Engineer: The target is a cupin from Bacillota, possibly one domain of the protein: MVPLDREGGVFCQTYISDEVLPEAVIPGRKGDHTLCSAILYLISGACFSRMHRLPTEEIFHFYLGDPVEMLQLYPDGTGKVVRMGQDILHGEELQLTVPRGTWQGTRLVPGGQWALLGTSMAPGMEFHDYEDGDQELLIKQYPQFRDLLEHLAGGPIYES

The starting binder is a nanobody: QVKLEESGGGLVQAGGSLRLSCAASGSTESLLAMGWFRQAPGKEREFVADINYLRDRAYYADSVKGRFTIYRDNYKNTVYLQMNSLKPEDTAVYYCNAFDGNRQRKYWGQGTQVTVSS

Modelled complex:
């Protein structure tokens, strides 16, 4: 596993199917995709999962550590904040699904030190599927979440 | 930060070939993929090809399968796009991109123009 820094976590792809789905049978995705994939992702310190969108559903699993909060922004202009963690009696989720086409970003609940998550996707995630969220455009579309988006969608989409 | 530098674009006749290259520099330790998108005038940027570094496997949009080949130089963090049997429809600015798994973000190059004349 790669050591953590301020802008990221530790990423480990734990499963990738050797079965392949051709592009023709997976509308809305470009290129062939593996049948399914899974990862472990450790969030610590100041790092977070930046706002992004995927064309495939993503199932999140909370494994260990401090709770996280996820912002989900839907195509109809609505959104919600979901908390994942081990305190299931007080509204934390152990497992949730991010619908395809949902802008998502995840951070530690303030005051936390680390969290270990996993995700699964079918078809498997190919890295060209990943669409970064642009802070200015997202705030324009979802102004009710401006404060959280200033954190989760920092920096420009493209570097020049 | 990751910096991507493209080269190899230019003007070519239909049926011809070009090879693009893209070198990554900076904090490249957690890059999981590198590849190419393209954008024709008035159109949205579209996926062309990339390499998944975890599987060492190339992926292609259907529109370029059989004509384009992507490959990498493992020692130099460089990917190449060999473009054969070029068509006027391939005319676009070609952008290198890379995906950083730990930072969960993409980086983009400045683009290189490919023009295919009939």
């Amino acid at each position: 596993m790669v050591p953590l820094d301020r802008e990221g976590g530790v990423f480990c792809q734990t499963y990738i199917s050797d079965e392949v789905l051709p592009e023709a049978v997976i509308p809305g995705r470009k290129g062939d995709h593996t049948l399914c994939s899974a990862i472990l992702y450790l969030i610590s310190g100041a790092c977070f999962s930046r706002m992004h969108r995927l064309p495939t559903e993503e199932i999140f699993h909370f494994y260990l550590g401090d709770p996280v909060e996820m912002l989900q922004l839907y195509p109809d202009g609505t959104g919600k904040v979901v908390r994942m963690g081990q305190d299931i009696l007080h509204g934390e989720e152990l497992q949730l699904t991010v619908p395809r086409g949902t802008w998502q970003g995840t951070r530690l609940v303030p005051g936390g030190q680390w969290a270990l998550l996993g995700t699964s996707m079918a078809p498997g995630m190919e890295f060209h599927d990943y669409e970064d969220g642009d802070q200015e455009l997202l705030i324009k579309q979802y102004p009710q979440f401006r404060d959280l988006l200033e954190h989760l969608a920092g920096g420009p989409i493209y570097e020049s | 930060q990751v910096k991507l530098e493209e080269s190899g674009g230019g003007l070519v006749q239909a049926g011809g070939s070009l090879r693009l290259s893209c070198a990554a520099s900076g904090s490249t330790e957690s890059l999981l993929a590198m590849g190419w998108f393209r954008q024709a005038p008035g159109k949205e940027r579209e996926f062309v090809a990339d390499i998944n570094y975890l599987r060492d496997r190339a992926y292609y949009a259907d529109s370029v399968k059989g004509r384009f080949t992507i490959y990498r130089d493992n020692y130099k963090n460089t990917v190449y796009l060999q473009m054969n049997s070029l068509k006027p429809e391939d005319t676009a600015v070609y952008y290198c991109n890379a995906f950083d798994g730990n930072r969960q973000r993409k980086y983009w190059g400045q683009g290189t123009q490919v023009t295919v004349s009939s």

Where does it sit?

Analyst: Against the target's helical Phe127 and His128, nearby Glu126 and Tyr130, and strand residues Phe11 and Tyr41, with charged loops around the edge. Nanobody numbering is sequential along the chain. All structures and binding effects here are computational predictions, with no experimental measurements behind them.

Engineer: What does Leu54→Arg do in the binder's CDR2?

Analyst: Predicted affinity falls. Leu54 rests against the target's Gln13, while the mutant has no reliable placement, so the contacts leave the cause open.

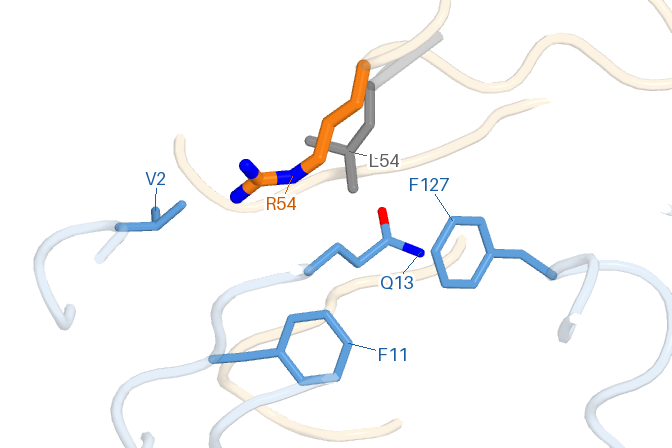
Leu54→Arg near target Phe11, Gln13 and Phe127, with the old side chain gray, the new one orange and target residues blue. These views use one predicted model apiece and draw its polar contacts as dashes; only those that persist from model to model count as bonds in the text.

Engineer: And Asp50→Ser, also in CDR2?

Analyst: A large predicted loss. Asp50 lies against the target's His128 and hydrogen-bonds to it. The mutant's binding position is uncertain, but serine is shorter and uncharged, and may be unable to keep that bond.

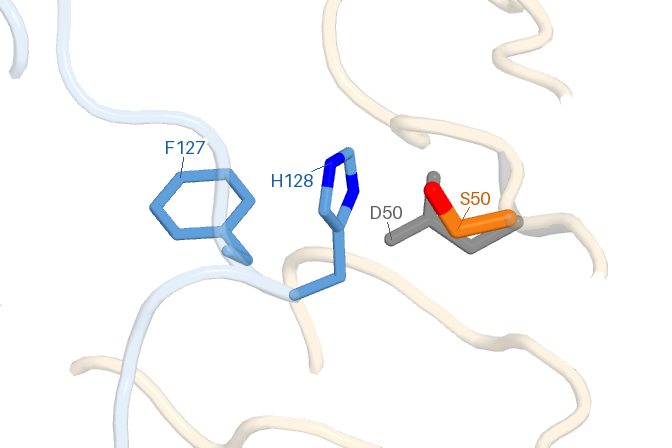
Asp50→Ser, laid onto the baseline pose, beside target Phe127 and His128.

Engineer: What about Asp50→His?

Analyst: The modelled interaction gets much weaker, again without a dependable pose. Histidine can form hydrogen bonds, but its ring is probably a poor substitute for a compact carboxylate facing the target's His128.

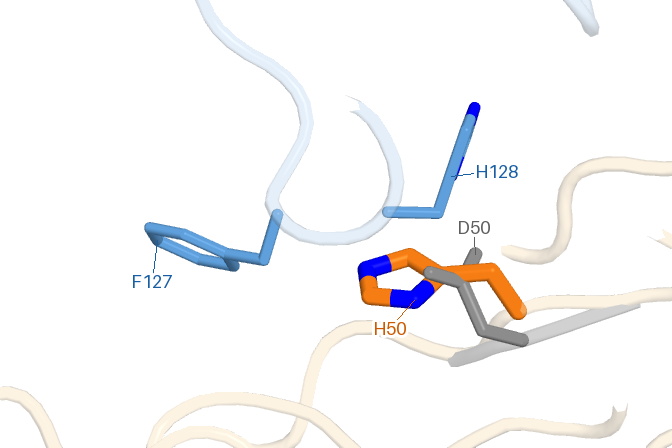
Asp50→His, laid onto the baseline pose, near target Phe127 and His128.

Engineer: And Asp50→Leu?

Analyst: Predicted affinity drops sharply, and the complex is poorly defined. Leucine is close to aspartate in size, but its side chain cannot hydrogen-bond. Together, these substitutions suggest that the target's His128 favors the carboxylate itself.

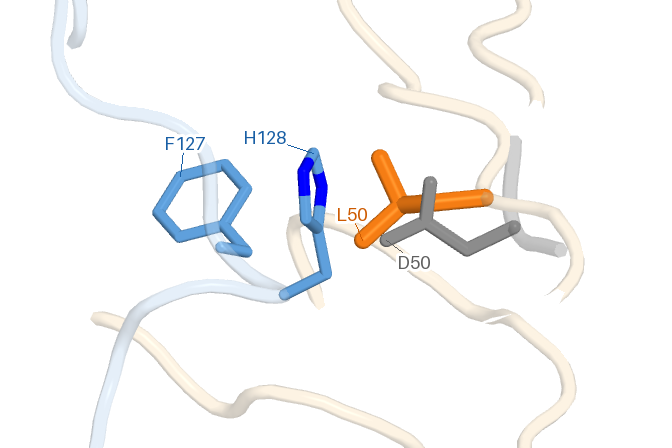
Asp50→Leu with target Phe127 and His128.

Engineer: How does Tyr59→Arg in CDR2 fare?

Analyst: The predicted effect is negative. Tyr59 touches the target's Asp32, Glu126 and His128, hydrogen-bonding to Glu126. Arginine makes a salt bridge with Glu126 and hydrogen bonds to His128 and the Asp32 backbone. However, the binder's Asp50 loses its hold on His128, which may outweigh those additions.

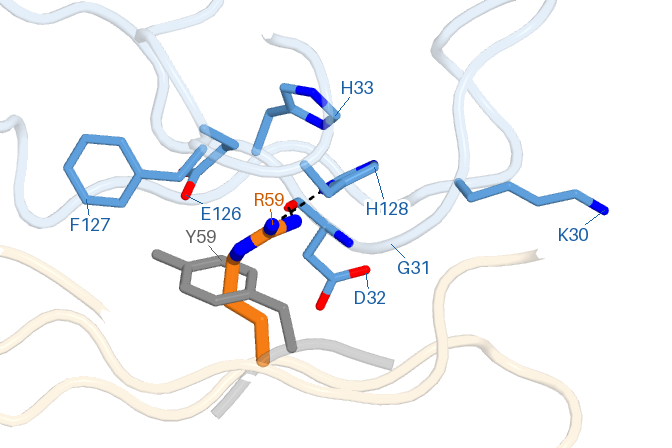
Tyr59→Arg among target Asp32, Glu126 and His128.

Engineer: What happens with Asn52→Gln in CDR2?

Analyst: Predicted affinity decreases. Both side chains lean on the target's Phe127, and the longer glutamine adds a hydrogen bond to Glu126. The contacts don't account for the loss.

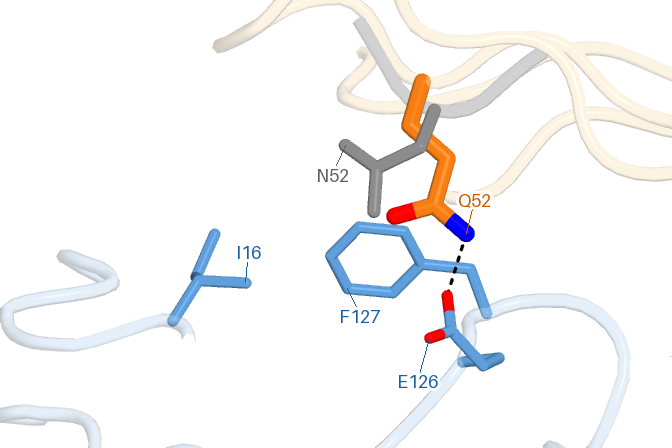
Asn52→Gln beside target Glu126 and Phe127.

Engineer: What about Phe99→Glu in CDR3?

Analyst: The predicted loss is large. Phe99 nestles against the target's Phe127 and Tyr130, and the mutant has no trustworthy docking position. Replacing a ring with a charge plausibly sacrifices aromatic packing and puts a water-loving group in a greasy spot.

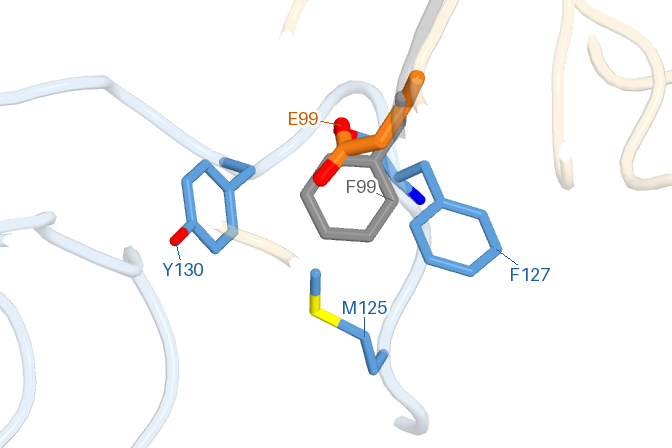
Phe99→Glu near target Met125, Phe127 and Tyr130.

Engineer: And Asn52→Ser?

Analyst: The modelled interaction gets weaker. Serine only grazes the target's Phe127, where asparagine makes fuller contact, although the binder's Arg55 gains a salt bridge with target Asp18. With both a longer and a shorter residue faring worse, asparagine seems to be a good size here.

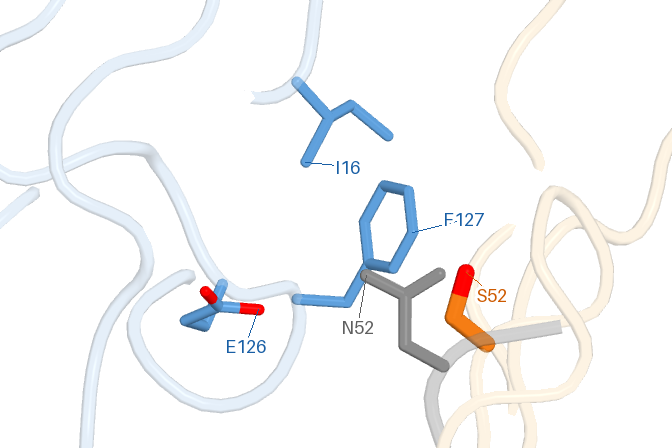
Asn52→Ser with target Ile16, Glu126 and Phe127.

Engineer: What does Leu32→Met do in CDR1?

Analyst: It gives a predicted loss. Methionine touches the same target rings as leucine, Phe11 and Phe127, so the contacts offer no explanation. Holding its more flexible chain in place might cost more.

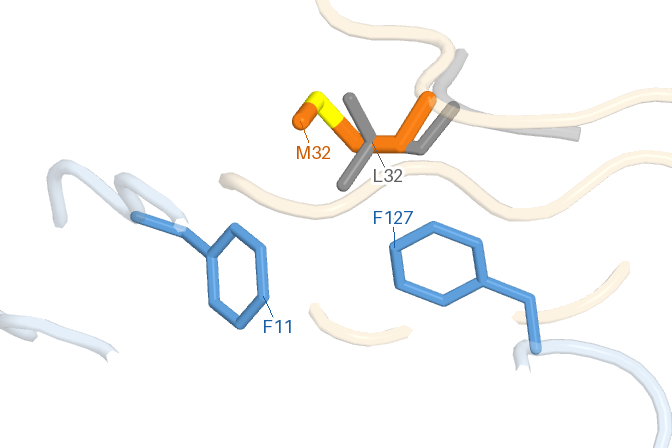
Leu32→Met beside target Phe11 and Phe127.

Engineer: And Gly101→Phe in CDR3?

Analyst: Predicted affinity falls. Gly101 just brushes the target's Phe11 and Tyr41, and the mutant's placement is unresolved. A ring may crowd this spot, or the loop may need glycine's backbone freedom.

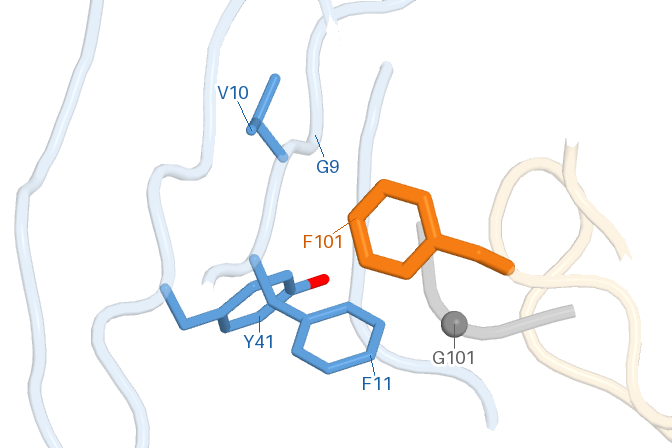
Gly101→Phe near target Phe11 and Tyr41.

Engineer: How about its neighbor, Asn102→Ser?

Analyst: Predicted affinity rises, and this mutant becomes the baseline. Asn102 hydrogen-bonds to the backbone of the target's Phe11 and, through its own backbone, to Tyr41. Serine keeps no consistent contact. The binder's Leu54 also leaves target Gln13, and its Arg105 leaves target Arg50. Separating those positive charges could help, but the contacts don't clearly explain the gain.

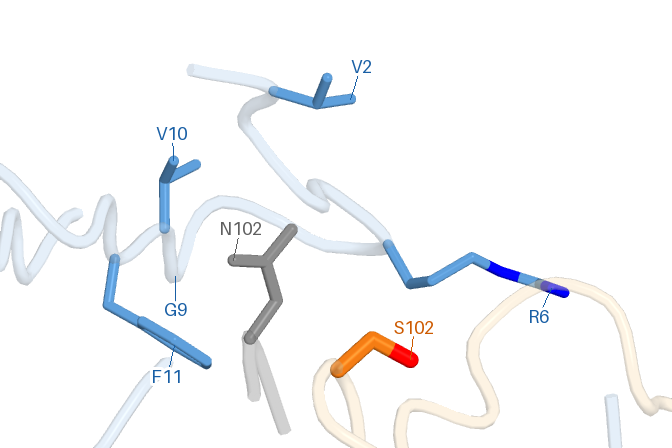
Asn102→Ser near target Arg6, Gly9 and Phe11.

Engineer: What does Tyr107→Trp in CDR3 do on that baseline?

Analyst: The predicted effect is positive, so Trp107 is carried forward with Ser102. Neither ring makes lasting contact with the target, but the binder's Gln104 gains a hydrogen bond to the backbone of target Gly9. The benefit may be indirect, through the shape of CDR3.

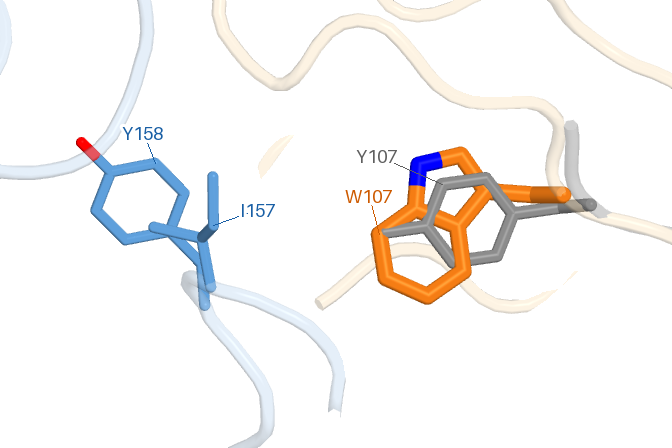
Tyr107→Trp with target Ile157 and Tyr158.

Engineer: And Leu54→Phe?

Analyst: Predicted affinity decreases steeply. In this baseline Leu54 sits against the target's Phe127, whereas phenylalanine meets Ile16. The binder's Arg55 loses a salt bridge to target Glu126, and its Gln104 loses the Gly9 bond. New hydrogen bonds, from binder Asp50 to the His128 backbone and from Gln104 to target Ser49, evidently don't compensate. Like arginine, phenylalanine may be too large here.

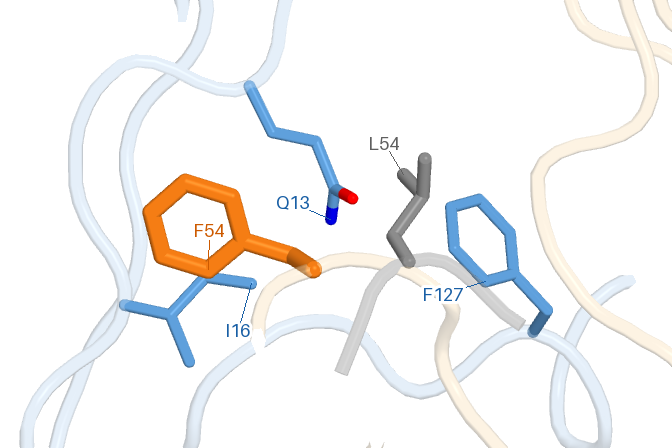
Leu54→Phe among target Gln13, Ile16 and Phe127.

Engineer: What comes of Arg105→Trp in CDR3?

Analyst: A large predicted loss. Arg105 only skims the target's Tyr130, Asp132 and Pro156, and the mutant settles into no convincing pose. Such light contacts don't explain the drop, though a bulky ring could disturb the loop.

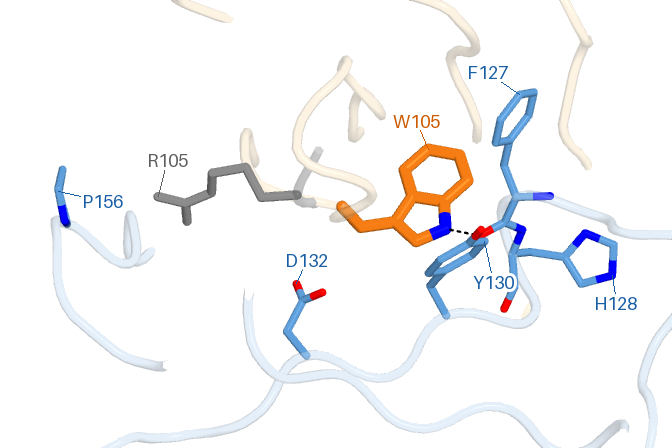
Arg105→Trp near target Tyr130, Asp132 and Pro156.

Engineer: And Gln104→Tyr next door?

Analyst: The modelled interaction weakens. Gln104 fits against the target's Gly9 and Tyr41, hydrogen-bonding to the Gly9 backbone and to Tyr41. Tyrosine keeps the bond from its own backbone to target Tyr130 and lies against Phe11 and Tyr130, but gives up the Gly9 and Tyr41 bonds. This spot appears to value an amide over extra aromatic surface.

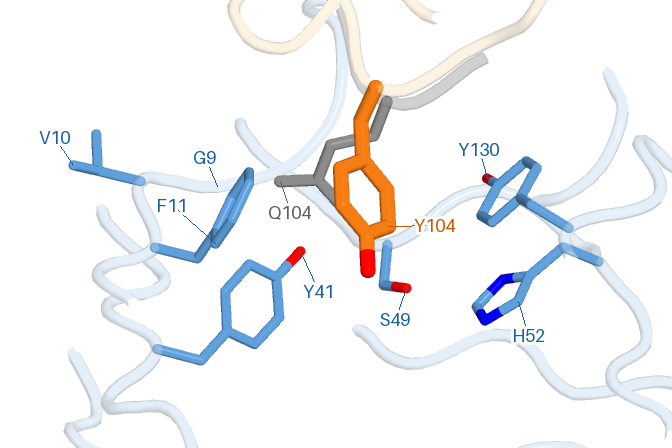
Gln104→Tyr among target Gly9, Phe11, Tyr41 and Tyr130.

Engineer: What about Ser102→Asp?

Analyst: Predicted affinity increases, making this the new baseline. Ser102 has only glancing contact with the target's Gly8 and Gly9. Aspartate lies along target Arg6 and forms a salt bridge with it, while its backbone hydrogen-bonds to the backbones of Glu7 and Gly8. The charge pairing probably helps fasten CDR3 to this loop.

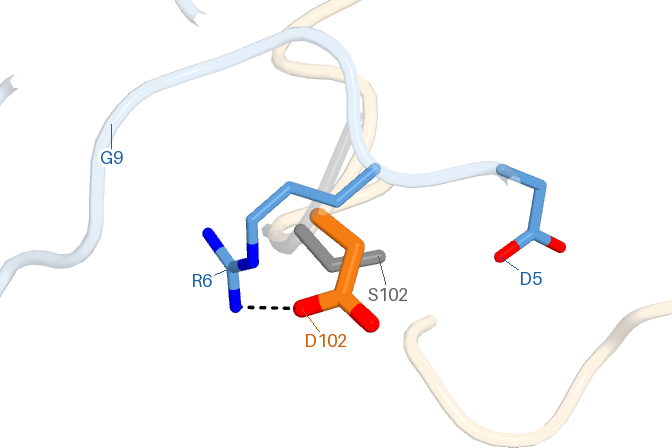
Ser102→Asp beside target Asp5, Arg6 and Gly9.

Engineer: Which design is best overall?

Analyst: The one carrying Asn102→Asp, reached through serine, and Tyr107→Trp. Its predicted gain over the start is large, and its interface is modelled with confidence. Its sequence is: QVKLEESGGGLVQAGGSLRLSCAASGSTESLLAMGWFRQAPGKEREFVADINYLRDRAYYADSVKGRFTIYRDNYKNTVYLQMNSLKPEDTAVYYCNAFDGDRQRKWWGQGTQVTVSS

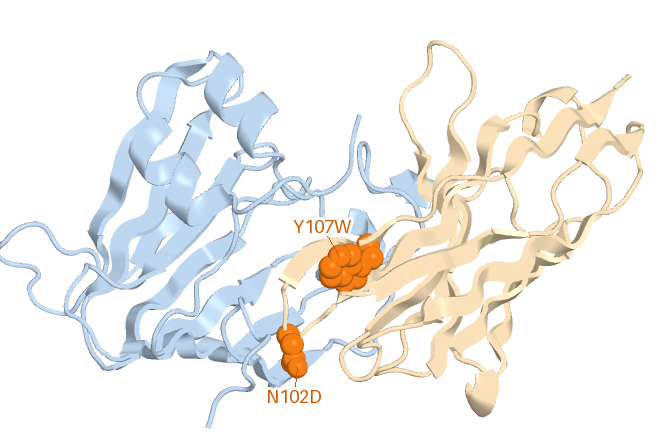
The whole final complex, with the target pale blue, the binder pale orange and the side chains that differ from the start as orange spheres.

Engineer: So what does this target want from a binder?

Analyst: The predictions favor a hydrophobic cradle for the target's Phe127, built from the binder's Leu32, Ala33, Leu54 and Phe99, with Asn52 alongside. For the target's His128, they favor a carboxylate at binder position 50, surrounded by the rings of Phe37, Phe47 and Tyr59.

In CDR3 they favor an acid at 102 facing target Arg6, a glutamine at 104 bonding to target Gly9 and Tyr41, and tryptophan at 107, apparently as indirect support. Salt bridges from the binder's Arg55, Lys65 and Arg103 to the target's Glu126, Asp32 and Asp5, respectively, complete the rim, though their contributions are untested.

They argue against replacing Asp50, putting a charge at 99, resizing Asn52, enlarging Leu54, swapping Leu32 for methionine, or placing large rings at 101, 104 or 105. An added hydrogen bond or salt bridge is no assurance of a predicted gain, especially when it displaces the pairing of binder Asp50 with target His128.